Student: The target is an mRNA interferase from a Poribacteria bacterium: MSPKIPNPRRGEVWDINFDPTIGTEIKKTRPAVVLNINSIRHLKIRLVAPITSWNNQYSNKIWVVEIKPDAANGLSHVSGVDTMQMKGVDTTRFLNKRGRLKATDMDEINAAIVAIIDFV

The starting binder is a nanobody, numbered sequentially along its chain: QVQLVESGGGLVQAGGSLRLSCAASGAAISRLDITWFRQAPGKEREFVAAVFTDDGSRTYLPSVKGRFTISRDNAKNTVYLQMSSLKPEDTAVYYCGGWREGDSGNGDLEAYWGQGTQVTVSS

Structure prediction before any mutation:
Amino acid sequence: MSPKIPNPRRGEVWDINFDPTIGTEIKKTRPAVVLNINSIRHLKIRLVAPITSWNNQYSNKIWVVEIKPDAANGLSHVSGVDTMQMKGVDTTRFLNKRGRLKATDMDEINAAIVAIIDFV
Amino acid sequence: QVQLVESGGGLVQAGGSLRLSCAASGAAISRLDITWFRQAPGKEREFVAAVFTDDGSRTYLPSVKGRFTISRDNAKNTVYLQMSSLKPEDTAVYYCGGWREGDSGNGDLEAYWGQGTQVTVSS
Repeated sequence: MSPKIPNPRRGEVWDINFDPTIGTEIKKTRPAVVLNINSIRHLKIRLVAPITSWNNQYSNKIWVVEIKPDAANGLSHVSGVDTMQMKGVDTTRFLNKRGRLKATDMDEINAAIVAIIDFV
Repeated sequence: QVQLVESGGGLVQAGGSLRLSCAASGAAISRLDITWFRQAPGKEREFVAAVFTDDGSRTYLPSVKGRFTISRDNAKNTVYLQMSSLKPEDTAVYYCGGWREGDSGNGDLEAYWGQGTQVTVSS
């Protein structure tokens, strides 16, 4: 039987294979959150932001959003969503679903994205 | 009111096995996504395994994959975590978390926690 093709939804946290990459781009398999609206899920691409372990130096970076682990999101520790590493990825890069971010976390991520793209 | 209660923890020697249970009341386990976490003294809580209602998929922390198996028993309203080939580094309090989308349709999540069950693996 063929493996199920991933169909990730906005707000879901997945392990994603980011390789191959160049330079300072995010590498390896990392958790990431799906950012795009659900009405375009017929596309084979998703807009994602990677999630990394929190570092106190990130508190000075408006583009890194702190996420605390909870029952729903599948994260192991206090983490940061790096919106400067936001990228479009093919659905075949999606490996394992971990859970989903709560609405307030998605709101903070939206605010960070809005800030870095200078939306008025 | 939804409640989750863990059981099945204890003391076991390295290489041994335990089965943890997460029993639900106030909701059908078939309608909850269930996640096991663990927390060792002085360490942050760590994701261990999850089972999702939408497609029945299961996800494991890489260090436990192949040793731990999560399963759902709808008749007993319980999710199990079968742990085998246990190691001292698996020593922790294990928590069951459950969640589902709320009825509002706005993306709110309802989340529930168990009290935890201690697993101690001696060398």

How does it sit?

Tutor: All structures and outcomes here are computed, not measured. The binder's CDR2 lies against target residues 96 to 99, and its CDR3 against target Ala72 and residues 99 to 102. Framework residues Phe37, Glu44 and Trp113 meet the target loop spanning 70 to 77. Each trial is compared with the parent, the best design so far.

Student: Binder Glu101 forms a salt bridge with target Arg100. Does p.Glu101Trp improve binding?

Tutor: No, the prediction is a regression, with no reliable pose. Tryptophan adds bulk and removes the negative charge that complements the arginine, and either could be costly.

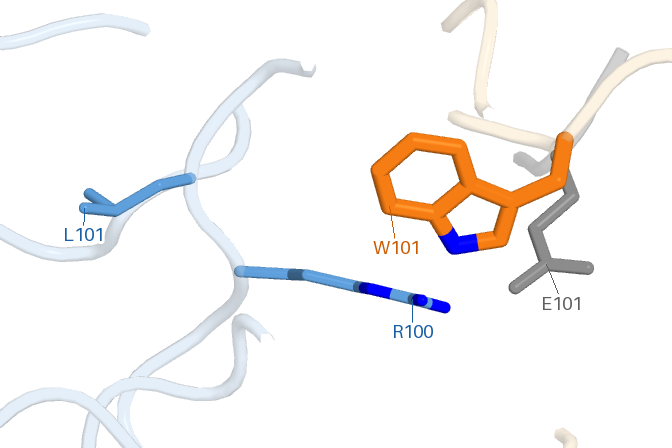
The p.Glu101Trp change near target Arg100 and Leu101, with the old side chain gray, the new one orange and target residues blue. Dashes in these pictures mark polar contacts in a single prediction; the description keeps to bonds found in a majority of the models.

Student: Binder Gly98 grazes target Ala71. With p.Gly98Ile, would the complex be more or less stable?

Tutor: Less stable, as modelled, and its arrangement becomes uncertain. A branched side chain at the base of CDR3 may disturb the loop's shape.

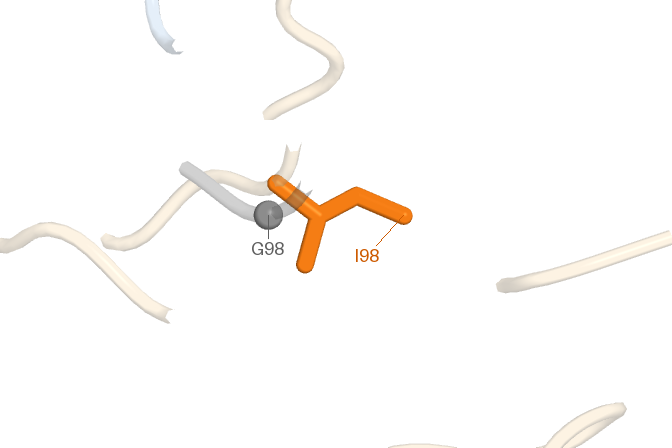
The p.Gly98Ile change on the parent's pose, with no target residue close enough to draw.

Student: Binder Leu109 rests against target Arg100 and Lys102. Does p.Leu109Ala make a better binder?

Tutor: No, a worse one is predicted, without a dependable pose. Alanine is probably too short to cover the hydrocarbon stems of those target side chains.

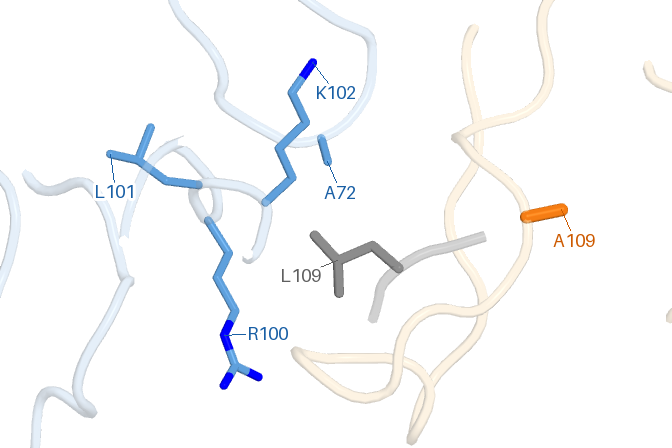
The p.Leu109Ala change on the parent's pose, near target Ala72, Arg100, Leu101 and Lys102.

Student: Binder Phe52 lies across target Lys97, Arg98 and Gly99. How does p.Phe52Leu compare with the parent?

Tutor: It probably underperforms, and the prediction cannot place it securely. Leucine is still hydrophobic, so the broad, flat ring may be what suits this stretch of strand.

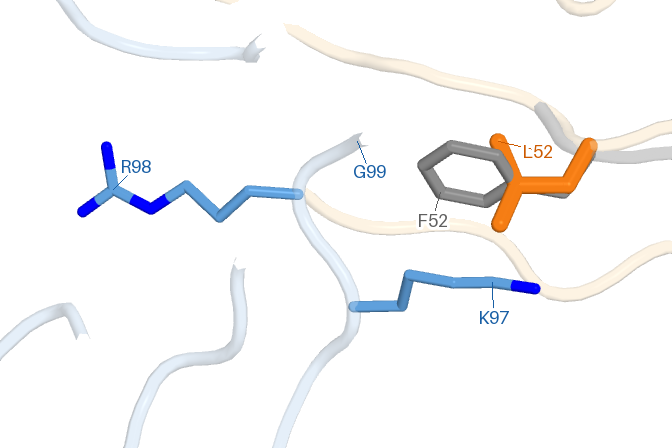
The p.Phe52Leu change on the parent's pose, near target Lys97, Arg98 and Gly99.

Student: Binder Gly97 and Gly98 both brush target Ala71. Is p.Gly97Lys + p.Gly98Lys an improvement?

Tutor: No, a predicted regression, with no settled pose. Two long, positive side chains could crowd the loop base or repel this basic target surface, though their effects cannot be separated.

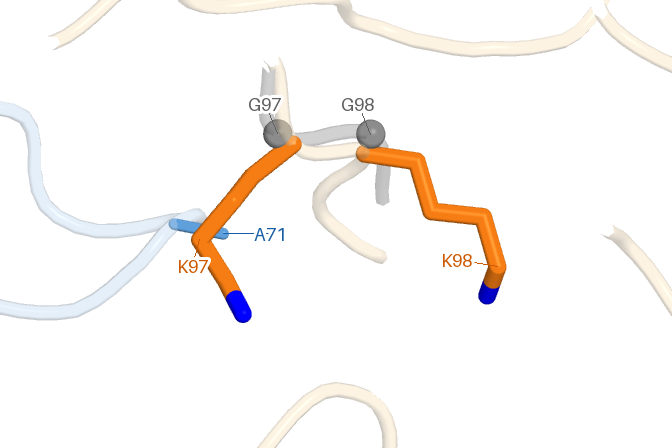
The p.Gly97Lys + p.Gly98Lys changes on the parent's pose, near target Ala71.

Student: Would p.Glu101Asp, at the binder's salt bridge to target Arg100, make the complex more or less stable?

Tutor: Less stable, by prediction, and no convincing pose emerges. Aspartate keeps the charge but is one carbon shorter. Together with the tryptophan result, this suggests the position needs both charge and reach.

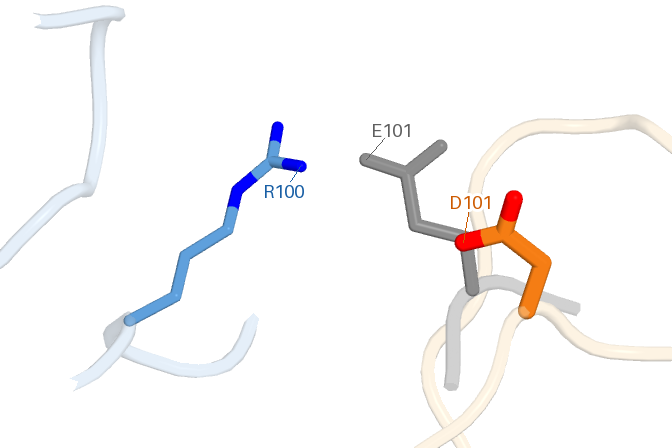
The p.Glu101Asp change on the parent's pose, near target Arg100.

Student: Binder Thr59 touches target Asn96 and Lys97 and hydrogen-bonds to the Lys97 backbone. Does p.Thr59His make a better binder?

Tutor: Yes, it is predicted to, and it becomes the parent. Histidine keeps those interactions and also reaches target Trp14. Its ring probably adds packing while remaining polar enough for the site.

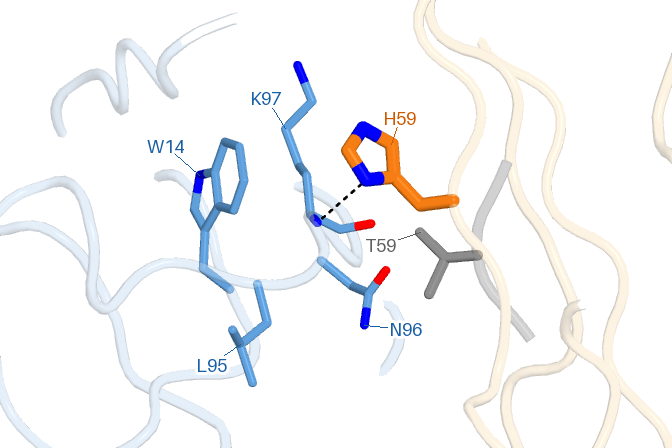
The p.Thr59His change near target Trp14, Leu95, Asn96 and Lys97.

Student: Binder Gly107 makes slight contact with target Ala103. How does p.Gly107Pro compare?

Tutor: It is expected to underperform badly, with no trustworthy pose. Proline restricts the backbone and may prevent a bend that CDR3 needs.

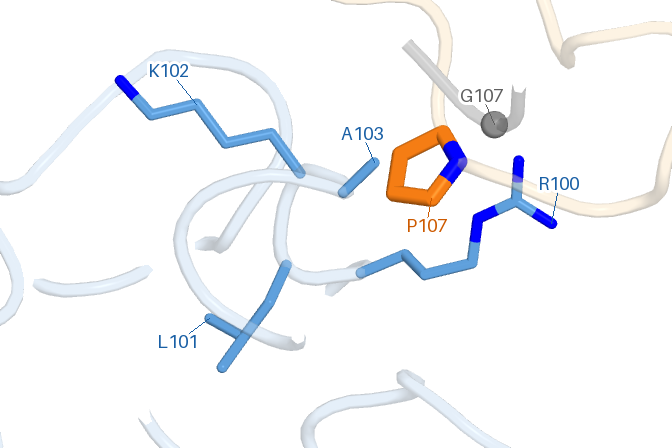
The p.Gly107Pro change on the parent's pose, near target Arg100, Leu101, Lys102 and Ala103.

Student: Binder His59 meets target Trp14, Asn96 and Lys97, with that hydrogen bond to the backbone. Does p.His59Leu improve binding?

Tutor: No, a large regression is predicted, and the pose is unresolved. Unlike threonine and histidine, leucine has no side-chain group for hydrogen bonding, which may matter beside the target's backbone.

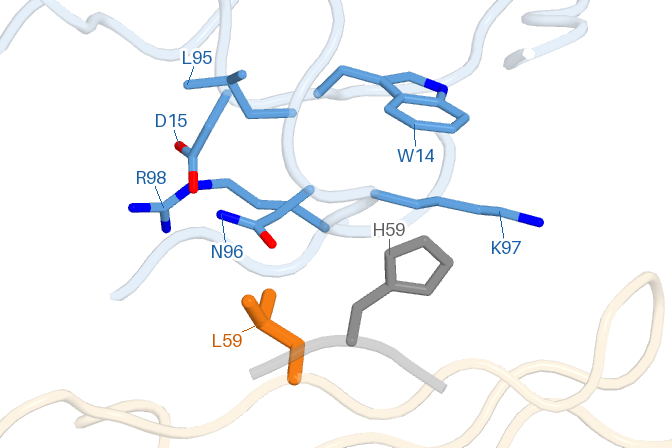
The p.His59Leu change near target Trp14, Asp15 and residues 95 to 98.

Student: Binder Asp103 has no lasting target contact, while Leu109 now lies against target Ala72, Arg100 and Lys102. Would p.Asp103Arg + p.Leu109Ile make the complex more or less stable?

Tutor: More stable, as computed, so both changes enter the parent. Arg103 makes no lasting contact either, and Ile109 touches target Ala72 and Lys102. The contacts do not explain the gain, and neither change can take the credit alone.

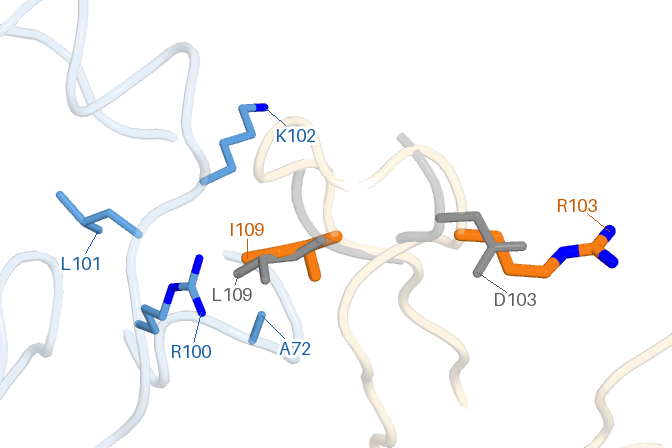
The p.Asp103Arg + p.Leu109Ile changes, with target Ala72, Arg100, Leu101 and Lys102.

Student: Binder Asp55 only skims target Lys4 and Lys97. Does p.Asp55Glu make a better binder?

Tutor: No, a much worse one in the prediction, with no reliable placement. Such faint contacts explain little. The charge is unchanged, so perhaps the shorter aspartate helps shape the CDR2 turn.

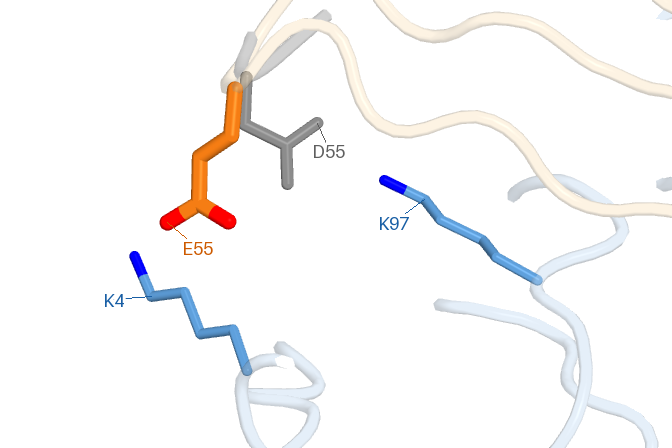
The p.Asp55Glu change near target Lys4 and Lys97.

Student: How does p.His59Val compare, replacing the binder's ring beside target Trp14, Asn96 and Lys97?

Tutor: It is predicted to fall far below the parent, and its pose is uncertain. Valine resembles the original threonine in shape but lacks the hydroxyl, again suggesting a need for hydrogen bonding.

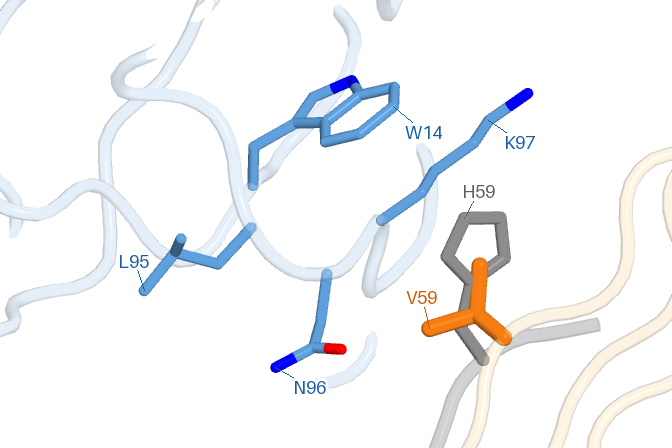
The p.His59Val change near target Trp14, Leu95, Asn96 and Lys97.

Student: Binder Arg103 has no persistent partner on the target. Is p.Arg103Pro an improvement?

Tutor: No, predicted binding is neither better nor worse, so the parent keeps arginine. Proline also stays clear of the target, suggesting a tolerant position. The salt bridge from binder Glu101 to target Arg100 disappears without an evident cost, so that bridge alone may not explain why glutamate is preferred.

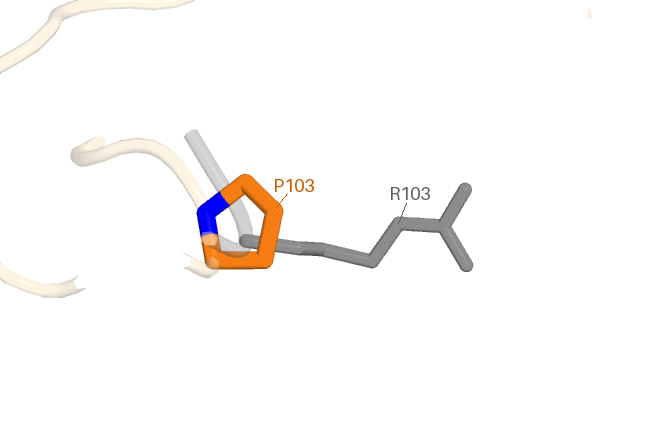
The p.Arg103Pro change, with no target residue close enough to draw.

Student: Binder Ser57 brushes target Lys97, and His59 holds its contacts with Trp14, Asn96 and Lys97. Would p.Ser57Ala + p.His59Asp make the complex more or less stable?

Tutor: Far less stable, as modelled, with no clear pose. Aspartate lacks the ring and ordinarily cannot donate a side-chain hydrogen bond, which fits the other results at 59. Losing the serine hydroxyl could also contribute.

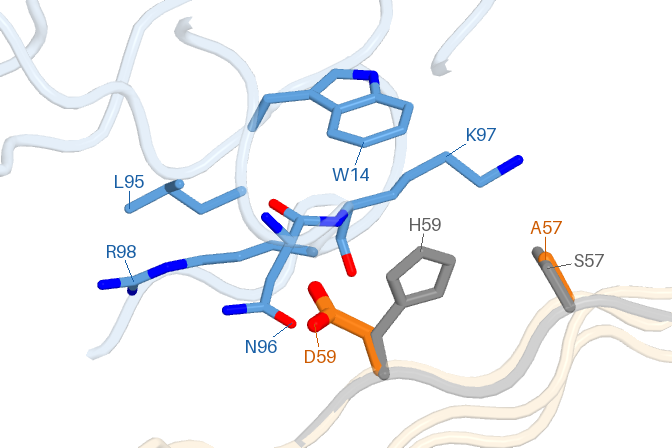
The p.Ser57Ala + p.His59Asp changes on the parent's pose, near target Trp14 and residues 95 to 98.

Student: Binder Trp99 covers target Ala71, Ala72, Gly99 and Arg100. Does p.Trp99Ile make a better binder?

Tutor: No, a far worse one is expected, without a credible pose. The wide indole spans the target's loop and strand, and isoleucine probably cannot fill the space over those small alanines and glycine.

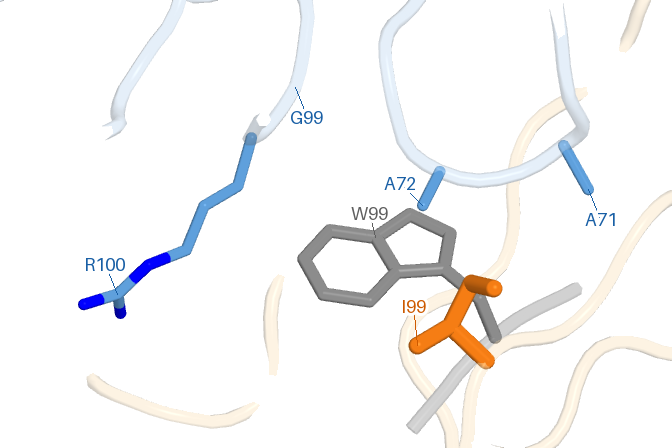
The p.Trp99Ile change near target Ala71, Ala72, Gly99 and Arg100.

Student: How does p.Gly107Ser compare, where the binder's glycine grazes target Ala103?

Tutor: It probably matches the parent in predicted binding, and glycine stays. Serine makes the same light contact, so a small side chain seems acceptable.

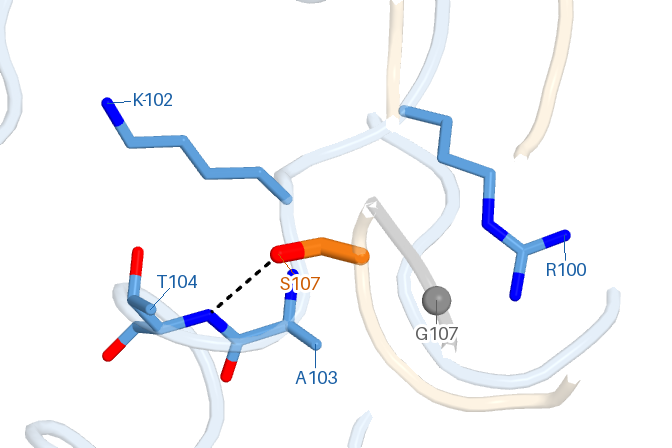
The p.Gly107Ser change near target Arg100, Lys102, Ala103 and Thr104.

Student: Does p.Gly107Leu, at that same light contact with target Ala103, improve binding?

Tutor: No, the computed result is a large regression, with no secure pose. Since serine is tolerated and proline and leucine are not, this spot seems to need a small residue that leaves the loop flexible.

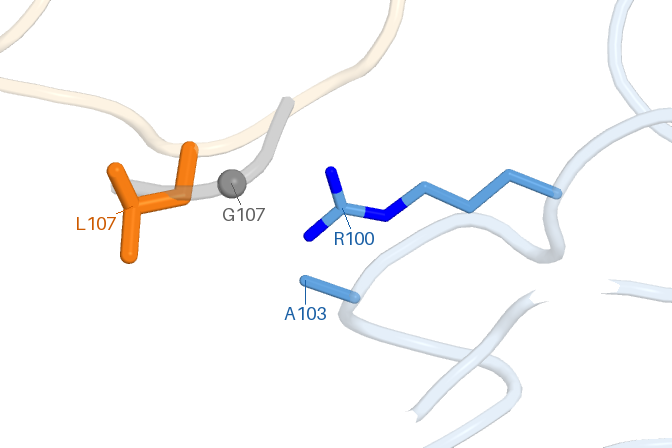
The p.Gly107Leu change near target Arg100 and Ala103.

Student: Binder Asp33, in CDR1, has no sustained target contact. Would p.Asp33Asn make the complex more or less stable?

Tutor: Much more stable, by prediction, and it becomes the parent. Asparagine has no sustained contact either, so direct interactions do not explain this. Removing a charge while keeping the size might help the neighboring binder loops settle.

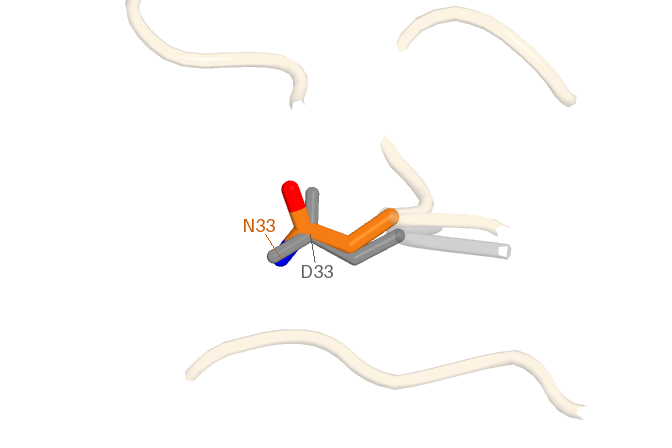
The p.Asp33Asn change, with no target residue close enough to draw.

Student: Which design is best overall?

Tutor: The one carrying p.Asp33Asn + p.Thr59His + p.Asp103Arg + p.Leu109Ile, with a confidently modelled interface and predicted binding far better than the start: QVQLVESGGGLVQAGGSLRLSCAASGAAISRLNITWFRQAPGKEREFVAAVFTDDGSRHYLPSVKGRFTISRDNAKNTVYLQMSSLKPEDTAVYYCGGWREGRSGNGDIEAYWGQGTQVTVSS

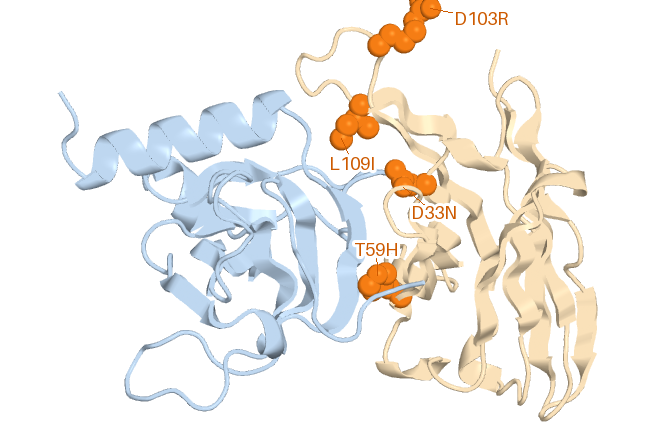
The whole final complex, with the target pale blue, the binder pale orange and side chains that differ from the start as orange spheres.

Student: What does this target want from a binder?

Tutor: The predictions favor broad aromatics at binder positions 52 and 99, covering target residues 97 to 100 and Ala72. They favor histidine at 59, hydrogen-bonding to the target's Lys97 backbone and reaching Trp14, glutamate at 101 facing target Arg100, and a sizeable aliphatic residue at 109 against target Lys102.

Other contacts in the best design are untested by any change. Binder Asp54 pairs with target Lys97, although it sits near the like-charged Glu12. In the framework, Phe47 rests on target Arg98, while Phe37, Glu44, Arg45 and Trp113 hold the target loop from Ala71 to His77.

Within the binder's loops, the predictions favor asparagine over aspartate at 33, aspartate over glutamate at 55, glycines at 97 and 98, and glycine or serine at 107. They disfavor shrinking the side chains at 52, 99, 101 or 109, putting an aliphatic residue at 59, and adding bulk at 98 or bulk or rigidity at 107.